# Reviewing a minibinder for a Paenibacillus sigma subunit

The binder covers a mostly helical surface of RNA polymerase subunit sigma from Paenibacillus, where nonpolar and aromatic side chains lie beside charged ones. It has 64 residues and meets this surface mainly through its first helix, with further contacts from its second and fourth. All structures and effects on binding described here are computed, and none has been checked by experiment.

Target sequence: MKSDHVTVAISNAEIEWIIQQIKNGQQEPFRLLVKQYQRQIHVYCYHMLGDRQEAEDAVQDIFIKCYQNIDSYKESISFSAWLFKISYNHCINLLKKRNAWYKILNIYRWQQQVTTSNESDYNDLVGEMLGRLSSEDRNLVLMRVIDERSYEEIGQIMDCKPATARKKYERIKKRLRPLWSQQLEGTANET

Starting binder: MTRDELESAANDFLFALSVGNYRMASRILREVLGPDESDEELFRLLRENPEELVEEIREKIRRA

The two are predicted to dock like this:
Amino acid sequence: MKSDHVTVAISNAEIEWIIQQIKNGQQEPFRLLVKQYQRQIHVYCYHMLGDRQEAEDAVQDIFIKCYQNIDSYKESISFSAWLFKISYNHCINLLKKRNAWYKILNIYRWQQQVTTSNESDYNDLVGEMLGRLSSEDRNLVLMRVIDERSYEEIGQIMDCKPATARKKYERIKKRLRPLWSQQLEGTANET
Amino acid sequence: MTRDELESAANDFLFALSVGNYRMASRILREVLGPDESDEELFRLLRENPEELVEEIREKIRRA
């Protein structure tokens, strides 16, 4: 049985070469980009949208947009960063269409999709942590953990200074720390 | 590590685990718990039965 610990990542240089082939009319290499990023984008969409079916639909739409707009991609940022910008904008548009009347329903639906007892304890905690975050803050967390992105690259994606992105991330983590205290039954701060 | 540092690392661990980034999750796990297992064994545990590792982190935070 093969180990799943190795996903052979296509190097950035290889990705850029594939993109040039696609721009020159070679459509078949696009499936290599899909294979490289499909799982990451699905995980991203699932955690942004809180709905497995919407995430699957979003992944398809995102790669269609990627293909349709690939001529506008410029090497000034990595292809991965560009793809996550498309993904963020797509997810935000979907959340916006749900609008404020469904904000509470989105959190509720996300929590209801965590159904199995085998995974429930830590998945419930992750769900509560993500549910406390704005969509912008969720995006930042996911960009940090899916691909271990540097704050330099995150700043390019979010149009802010790296230090600003770092401060936001630290503030998010500080805000979420009390959830561990709540798991300890809320015993008060002891000296 | 202080309790605050453990809680912050634990948040990063849970996020990494939830997205399947076992390399990041195992690196954090080594910082927090210091397991002797190989990376291959840690990846298997994280994939197949992470709940015990989450409980060990929870216990370490409680004792800090």
């Amino acid at each position: 049985m093969k180990s799943d610990h190795v996903t052979v990542a296509i190097s950035n240089a290889e990705i850029e070469w594939i993109i040039q082939q696609i721009k020159n009319g070679q459509q078949e290499p696009f499936r290599l980009l899909v294979k490289q990023y499909q799982r990451q984008i699905h995980v991203y969409c699932y955690h942004m949208l809180g709905d497995r079916q919407e995430a699957e639909d979003a992944v398809q739409d995102i790669f269609i947009k990627c293909y349709q707009n690939i001529d506008s991609y410029k090497e000034s940022i990595s292809f991965s960063a560009w793809l996550f910008k498309i993904s963020y904008n797509h997810c935000i548009n979907l959340l916006k269409k749900r609008n404020a009347w469904y904000k509470i329903l989105n959190i509720y639906r996300w929590q209801q999709q965590v159904t199995t007892s085998n995974e429930s304890d830590y998945n419930d905690l992750v769900g509560e942590m993500l549910g406390r975050l704005s969509s912008e803050d969720r995006n930042l967390v996911l960009m940090r953990v899916i691909d271990e992105r540097s704050y330099e690259e995150i700043g390019q994606i979010m149009d802010c200074k790296p230090a600003t992105a770092r401060k936001k991330y630290e503030r998010i983590k500080k805000r979420l720390r009390p959830l561990w205290s709540q798991q300890l039954e809320g015993t008060a701060n002891e000296t | 590590m202080t309790r605050d540092e453990l809680e912050s690392a634990a948040n990063d661990f849970l996020f990494a685990l939830s997205v399947g980034n076992y390399r990041m999750a195992s690196r954090i796990l080594r910082e927090v718990l210091g397991p002797d297992e190989s990376d291959e064994e840690l990846f298997r545990l994280l994939r197949e039965n992470p709940e015990e590792l989450v409980e060990e982190i929870r216990e370490k935070i409680r004792r800090a």

Every mutation is made in the binder, and each mutant is compared with the current lead, initially the starting design.

## 1. Position 12

The first mutant has glutamate in place of Asp12, a first-helix residue that hydrogen-bonds to the target's Tyr169 and forms a salt bridge with Lys173. It ranks far lower and is dropped. No reliable bound arrangement emerges. The charge is unchanged, so the extra length may fit poorly in this setting.

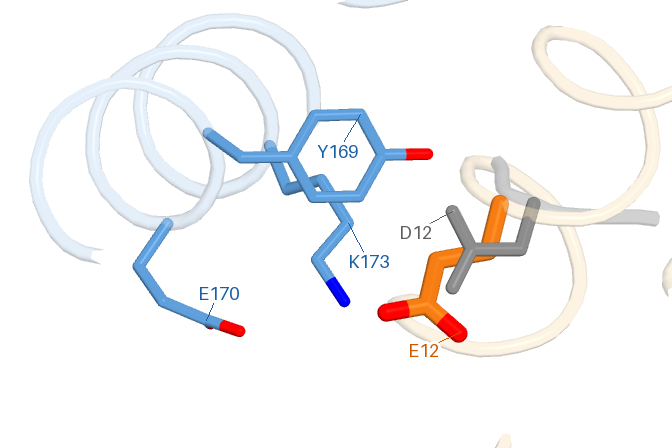
Glutamate (orange) in place of Asp12 (gray), overlaid on the lead's pose, with target Tyr169, Glu170 and Lys173 (blue). Each close-up shows one of several predicted models, with close polar atoms joined by dashes; only those that persist from model to model count as bonds in the text.

## 2. Position 51

Isoleucine goes in place of Glu51, which only grazes the target's Tyr122 from the fourth helix. The mutation is predicted to be very harmful and is set aside. The binder's placement becomes uncertain. A branched, nonpolar side chain may suit the nearby polar target loop badly, but so faint an original contact hardly explains the drop.

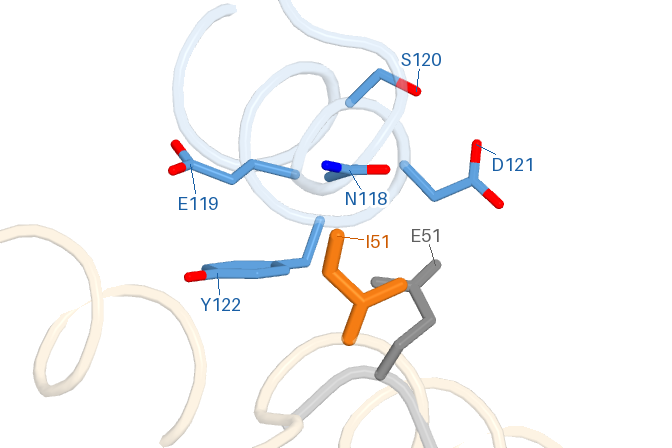
Isoleucine in place of Glu51, overlaid on the lead's pose, with target residues Asn118 through Tyr122.

## 3. Position 27

On the second helix, leucine in place of Arg27 replaces the salt-bridge partner of the target's Glu148. This mutant is far inferior by the score, and the lead stands. The model cannot place it with confidence. Leucine offers a carboxylate neither charge nor hydrogen bonds, which suggests that the pairing matters.

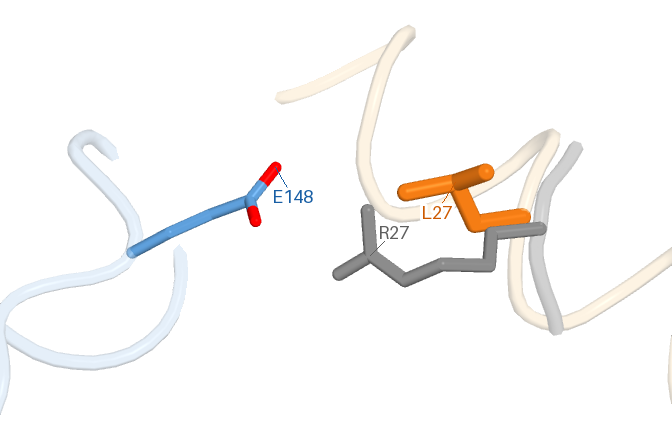
Leucine in place of Arg27, overlaid on the lead's pose, with target Glu148.

## 4. Position 11

Next comes arginine in place of Asn11. The asparagine rests against the target's Met129 and Leu176 and hydrogen-bonds to Trp180 and the backbone of Lys173. The mutant ranks much lower and is discarded. It has no dependable pose, plausibly because a long cation is crowded here, close to the target's positive Lys173 and Arg177.

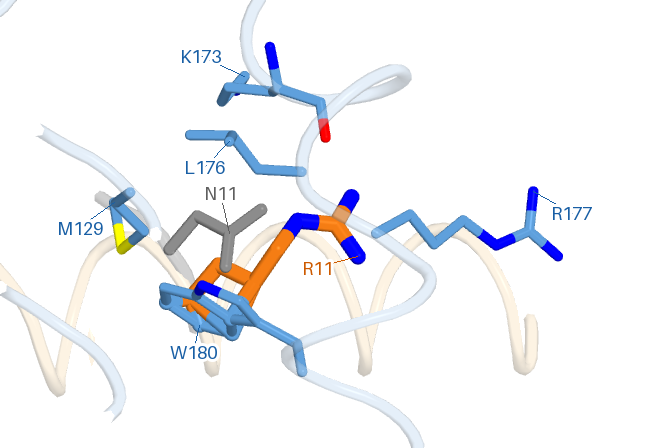
Arginine in place of Asn11, with target Met129, Lys173, Leu176, Arg177 and Trp180.

## 5. Positions 4 and 14

This mutant combines asparagine in place of Asp4 with proline in place of Leu14. Asp4 forms a salt bridge with the target's Arg177, while Leu14 nestles against Leu125, Met129 and Trp180. The pair is predicted to be severely harmful and is not kept. No trustworthy complex results. Proline could distort the first helix and asparagine gives up a charge, but this mutant cannot separate the two effects.

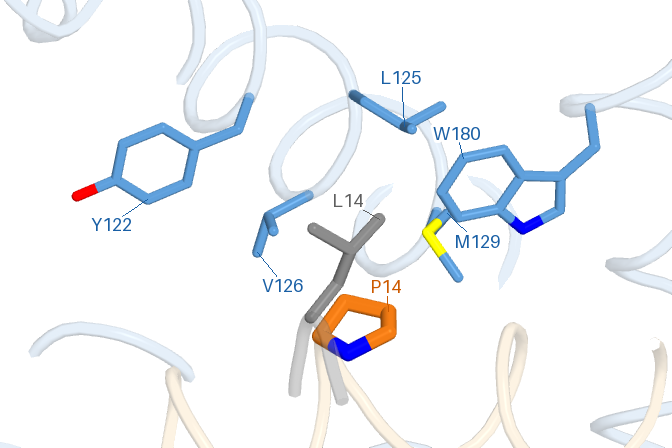
Proline in place of Leu14, overlaid on the lead's pose, with target Tyr122, Leu125, Val126, Met129 and Trp180.

## 6. Position 51

Here asparagine goes in place of Glu51, the residue brushing the target's Tyr122. The mutant ranks higher and becomes the current lead. Asn51 hydrogen-bonds to the target backbone at Glu119 and Tyr122. Elsewhere, the binder's Leu14 gains contact with Val126, and its Arg58 loses a hydrogen bond to Gln183. A neutral amide probably suits this acidic stretch because it can donate hydrogen bonds, which neither glutamate nor isoleucine can do with its side chain.

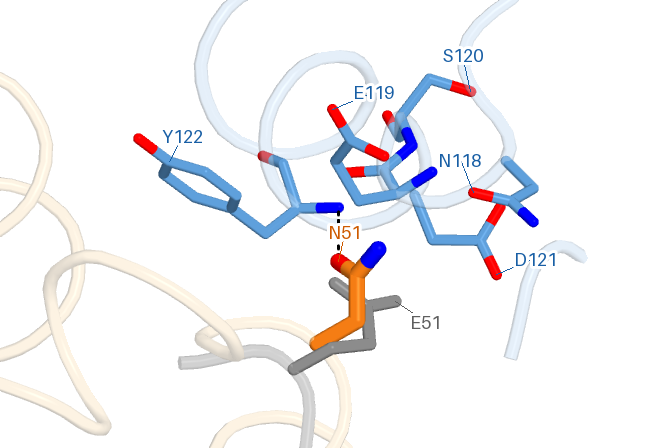
Asparagine in place of Glu51, with target residues Asn118 through Tyr122.

## 7. Position 58

Glutamine is tried in place of Arg58, a fourth-helix residue now only skimming the target's Leu125, Leu179 and Trp180. The mutation is predicted to be harmless but brings no gain, so arginine stays. Gln58 lies against Trp180 and Leu184, and the position appears not to need a positive charge.

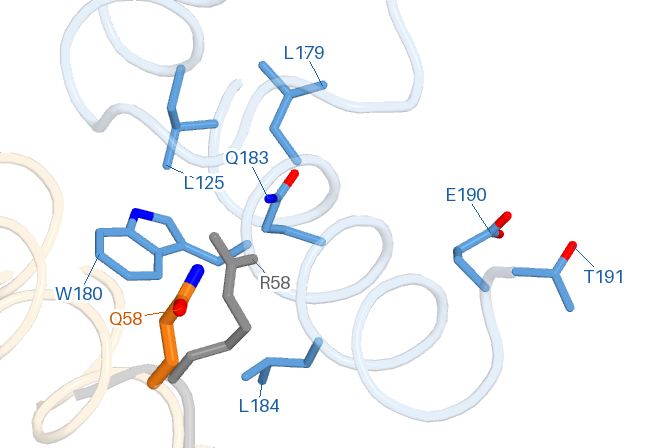
Glutamine in place of Arg58, with target residues including Leu125, Leu179, Trp180 and Leu184.

## 8. Position 11

This mutant carries threonine in place of Asn11, which in the current lead touches the target's Lys173 and Leu176 and hydrogen-bonds to Trp180 and the Lys173 backbone. It is superior by the score and takes over as lead. Thr11 keeps the Trp180 bond and touches Lys173, but gives up the backbone bond and Leu176. Those contacts alone do not explain the gain. Taken with the arginine result, it suggests a preference for a compact polar side chain.

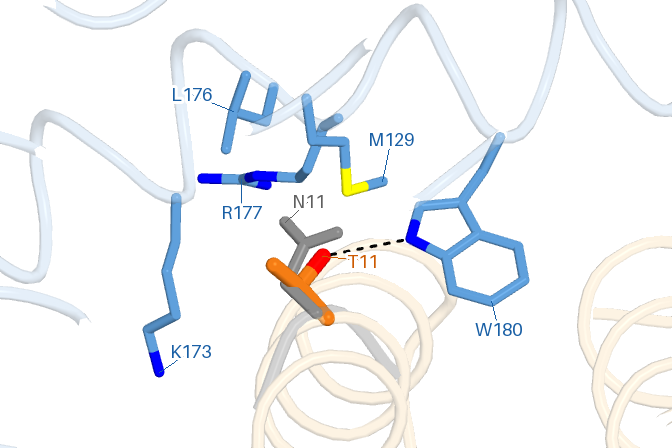
Threonine in place of Asn11, with target Met129, Lys173, Leu176, Arg177 and Trp180.

## 9. Position 15

Tryptophan in place of Phe15 enlarges a first-helix ring seated among the target's Met129, Leu130, Val141, Val145 and Leu176. The mutant ranks about level and is not adopted. Trp15 loses Leu130 but reaches Tyr169, Ile172 and Lys173. The pocket seems to accept either aromatic ring without rewarding the extra bulk.

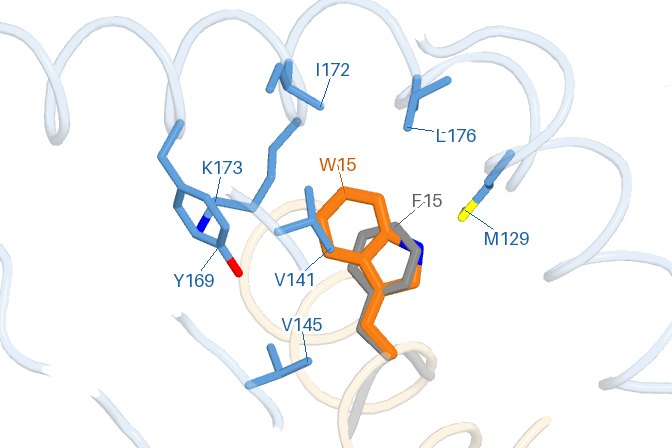
Tryptophan in place of Phe15, with target residues including Met129, Val141, Val145, Tyr169 and Leu176.

## 10. Position 57

Valine goes in place of Ile57, a fourth-helix residue with no consistent target contact. The score is essentially unchanged, and isoleucine remains. Val57 touches the target's Trp180, while the binder's Val54 shifts from Trp180 to Tyr122, probably an even exchange of nonpolar contacts.

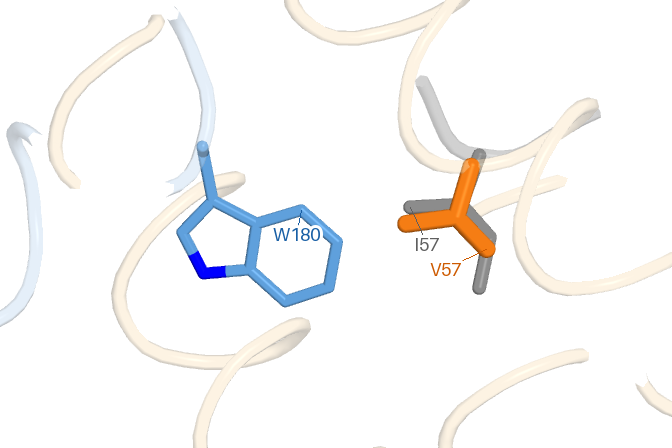
Valine in place of Ile57, with target Trp180.

## 11. Positions 8 and 12

Aspartate in place of Ser8 accompanies glutamate in place of Asp12. Ser8 hydrogen-bonds to the target's Lys173, and Asp12 engages both Lys173 and Tyr169. Together the mutations are predicted to be helpful, and both enter the current lead.

Asp8 forms a salt bridge with Arg177 and touches Lys173, although it also approaches the target's like-charged Glu170. Glu12 retains the aspartate's hydrogen bond and salt bridge and adds packing against Tyr169. The extra acid may better complement this basic patch. Glu12 alone did very poorly in the starting design, so its effect seems to depend on context. Positions 11 and 51 have also changed since then, and neither new mutation can take sole credit.

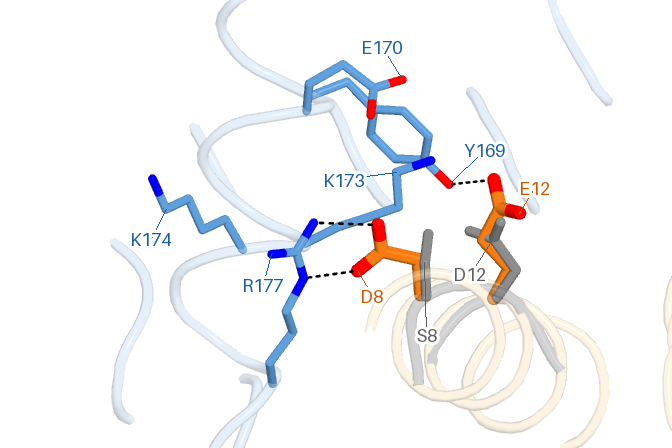
Aspartate in place of Ser8 and glutamate in place of Asp12, with target Tyr169, Glu170, Lys173, Lys174 and Arg177.

## 12. Positions 14 and 15

This mutant pairs proline in place of Leu14 with tryptophan in place of Phe15. Leu14 now contacts the target's Tyr122, Leu125, Val126, Met129 and Trp180, and Phe15 occupies its nonpolar pocket. The mutant is inferior by the score and goes no further.

Pro14 keeps only Leu125 and Trp180, while Trp15 sits much as it did when tried alone. The binder's Thr11 loses its bond to Trp180, and Glu12 loses its salt bridge to Lys173. Since an earlier lead tolerated tryptophan, the likelier cause is proline, which is smaller than leucine and lacks the backbone NH that supports a helix.

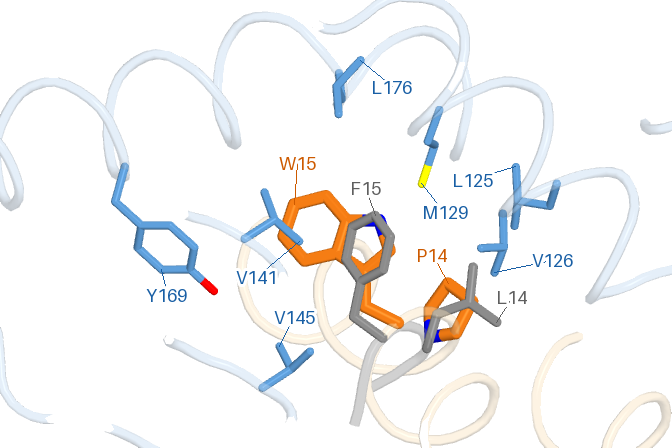
Proline in place of Leu14 and tryptophan in place of Phe15, with target residues including Leu125, Val126, Met129, Val141 and Val145.

## 13. Position 4

Tryptophan in place of Asp4 replaces an acid that lies against the target's Arg177 and pairs with its charge. This is predicted to be harmless, without earning a place in the lead. Trp4 still rests on Arg177. The salt bridge may be dispensable because the binder's Asp8 also pairs with that arginine in the current lead.

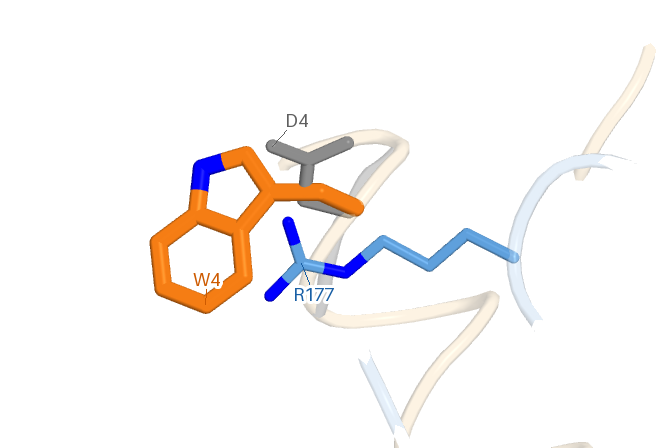
Tryptophan in place of Asp4, with target Arg177.

## 14. Position 62

Near the binder's C-terminus, valine goes in place of Arg62, which has no lasting target contact in the current lead. The mutant ranks neither higher nor lower and is left aside. Val62 makes no regular contact either, consistent with a peripheral position.

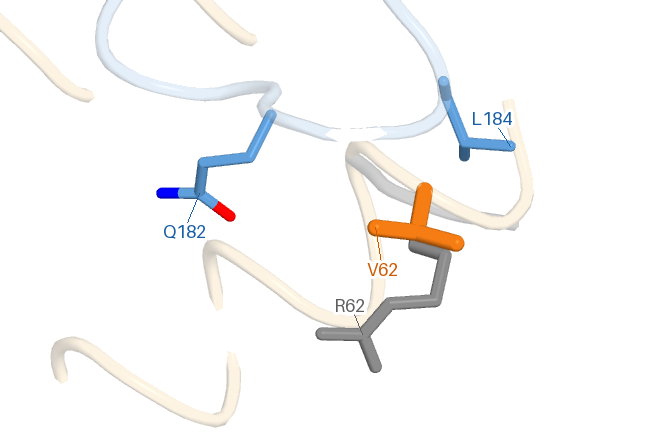
Valine in place of Arg62, with target Gln182 and Leu184.

## 15. Positions 7 and 62

Lysine in place of Glu7 comes with aspartate in place of Arg62. Glu7 lies against the target's Arg177 and Trp180, with a backbone hydrogen bond to the latter, while Arg62 remains unengaged. The two charge reversals score about the same as the current lead, which is retained. Lys7 keeps both packing contacts without the hydrogen bond, and Asp62 just grazes Trp180. Position 7 may contribute more through its carbon chain than its charge.

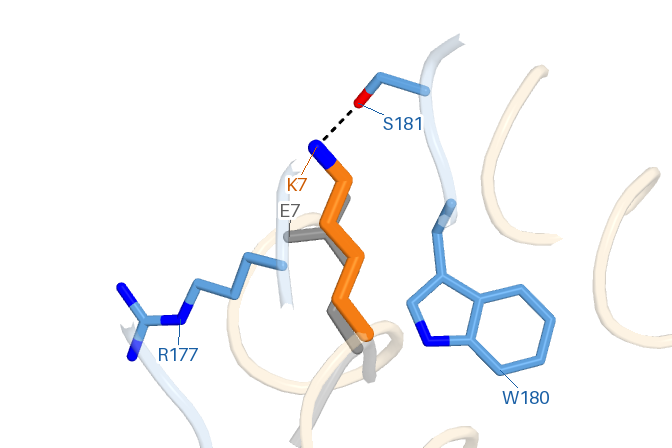
Lysine in place of Glu7, with target Arg177, Trp180 and Ser181.

## The resulting design

The best design is mutant 11, which carries Asp8, Thr11, Glu12 and Asn51. It ranks far higher than the starting binder, and its interface is modelled with confidence.

Final binder: MTRDELEDAATEFLFALSVGNYRMASRILREVLGPDESDEELFRLLRENPNELVEEIREKIRRA

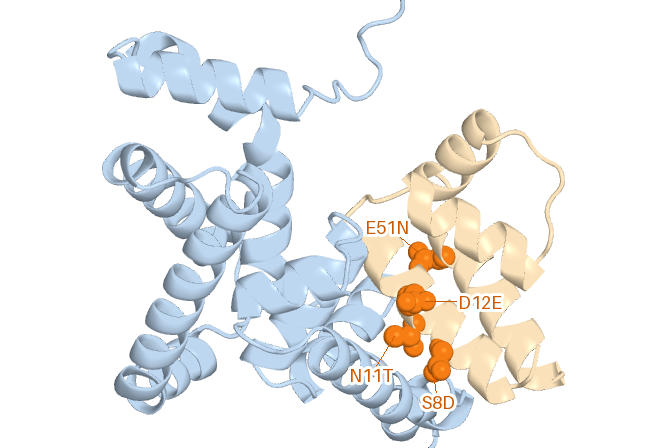
The whole final complex, with the target pale blue, the binder pale orange and the side chains that differ from the start as orange spheres.

## What this target wants

The predictions favor an unbroken first helix with a nonpolar center: leucine at binder position 14 against the target's Leu125, Met129 and Trp180, and phenylalanine or tryptophan at 15 in the pocket around Val141, Val145 and Leu176. Beside these, they favor a small polar residue at 11 that bonds to Trp180, and the combination of Asp8 and Glu12 facing Arg177, Lys173 and Tyr169. Farther out, they favor arginine at 27 to pair with the target's Glu148, and asparagine at 51 to bond to the backbone around Tyr122.

Binder positions 4, 7, 57, 58 and 62 appear to tolerate the substitutions tried in the later leads. The predictions argue against proline at 14, arginine at 11, leucine at 27 and isoleucine at 51, and against introducing glutamate at 12 on its own into the starting design.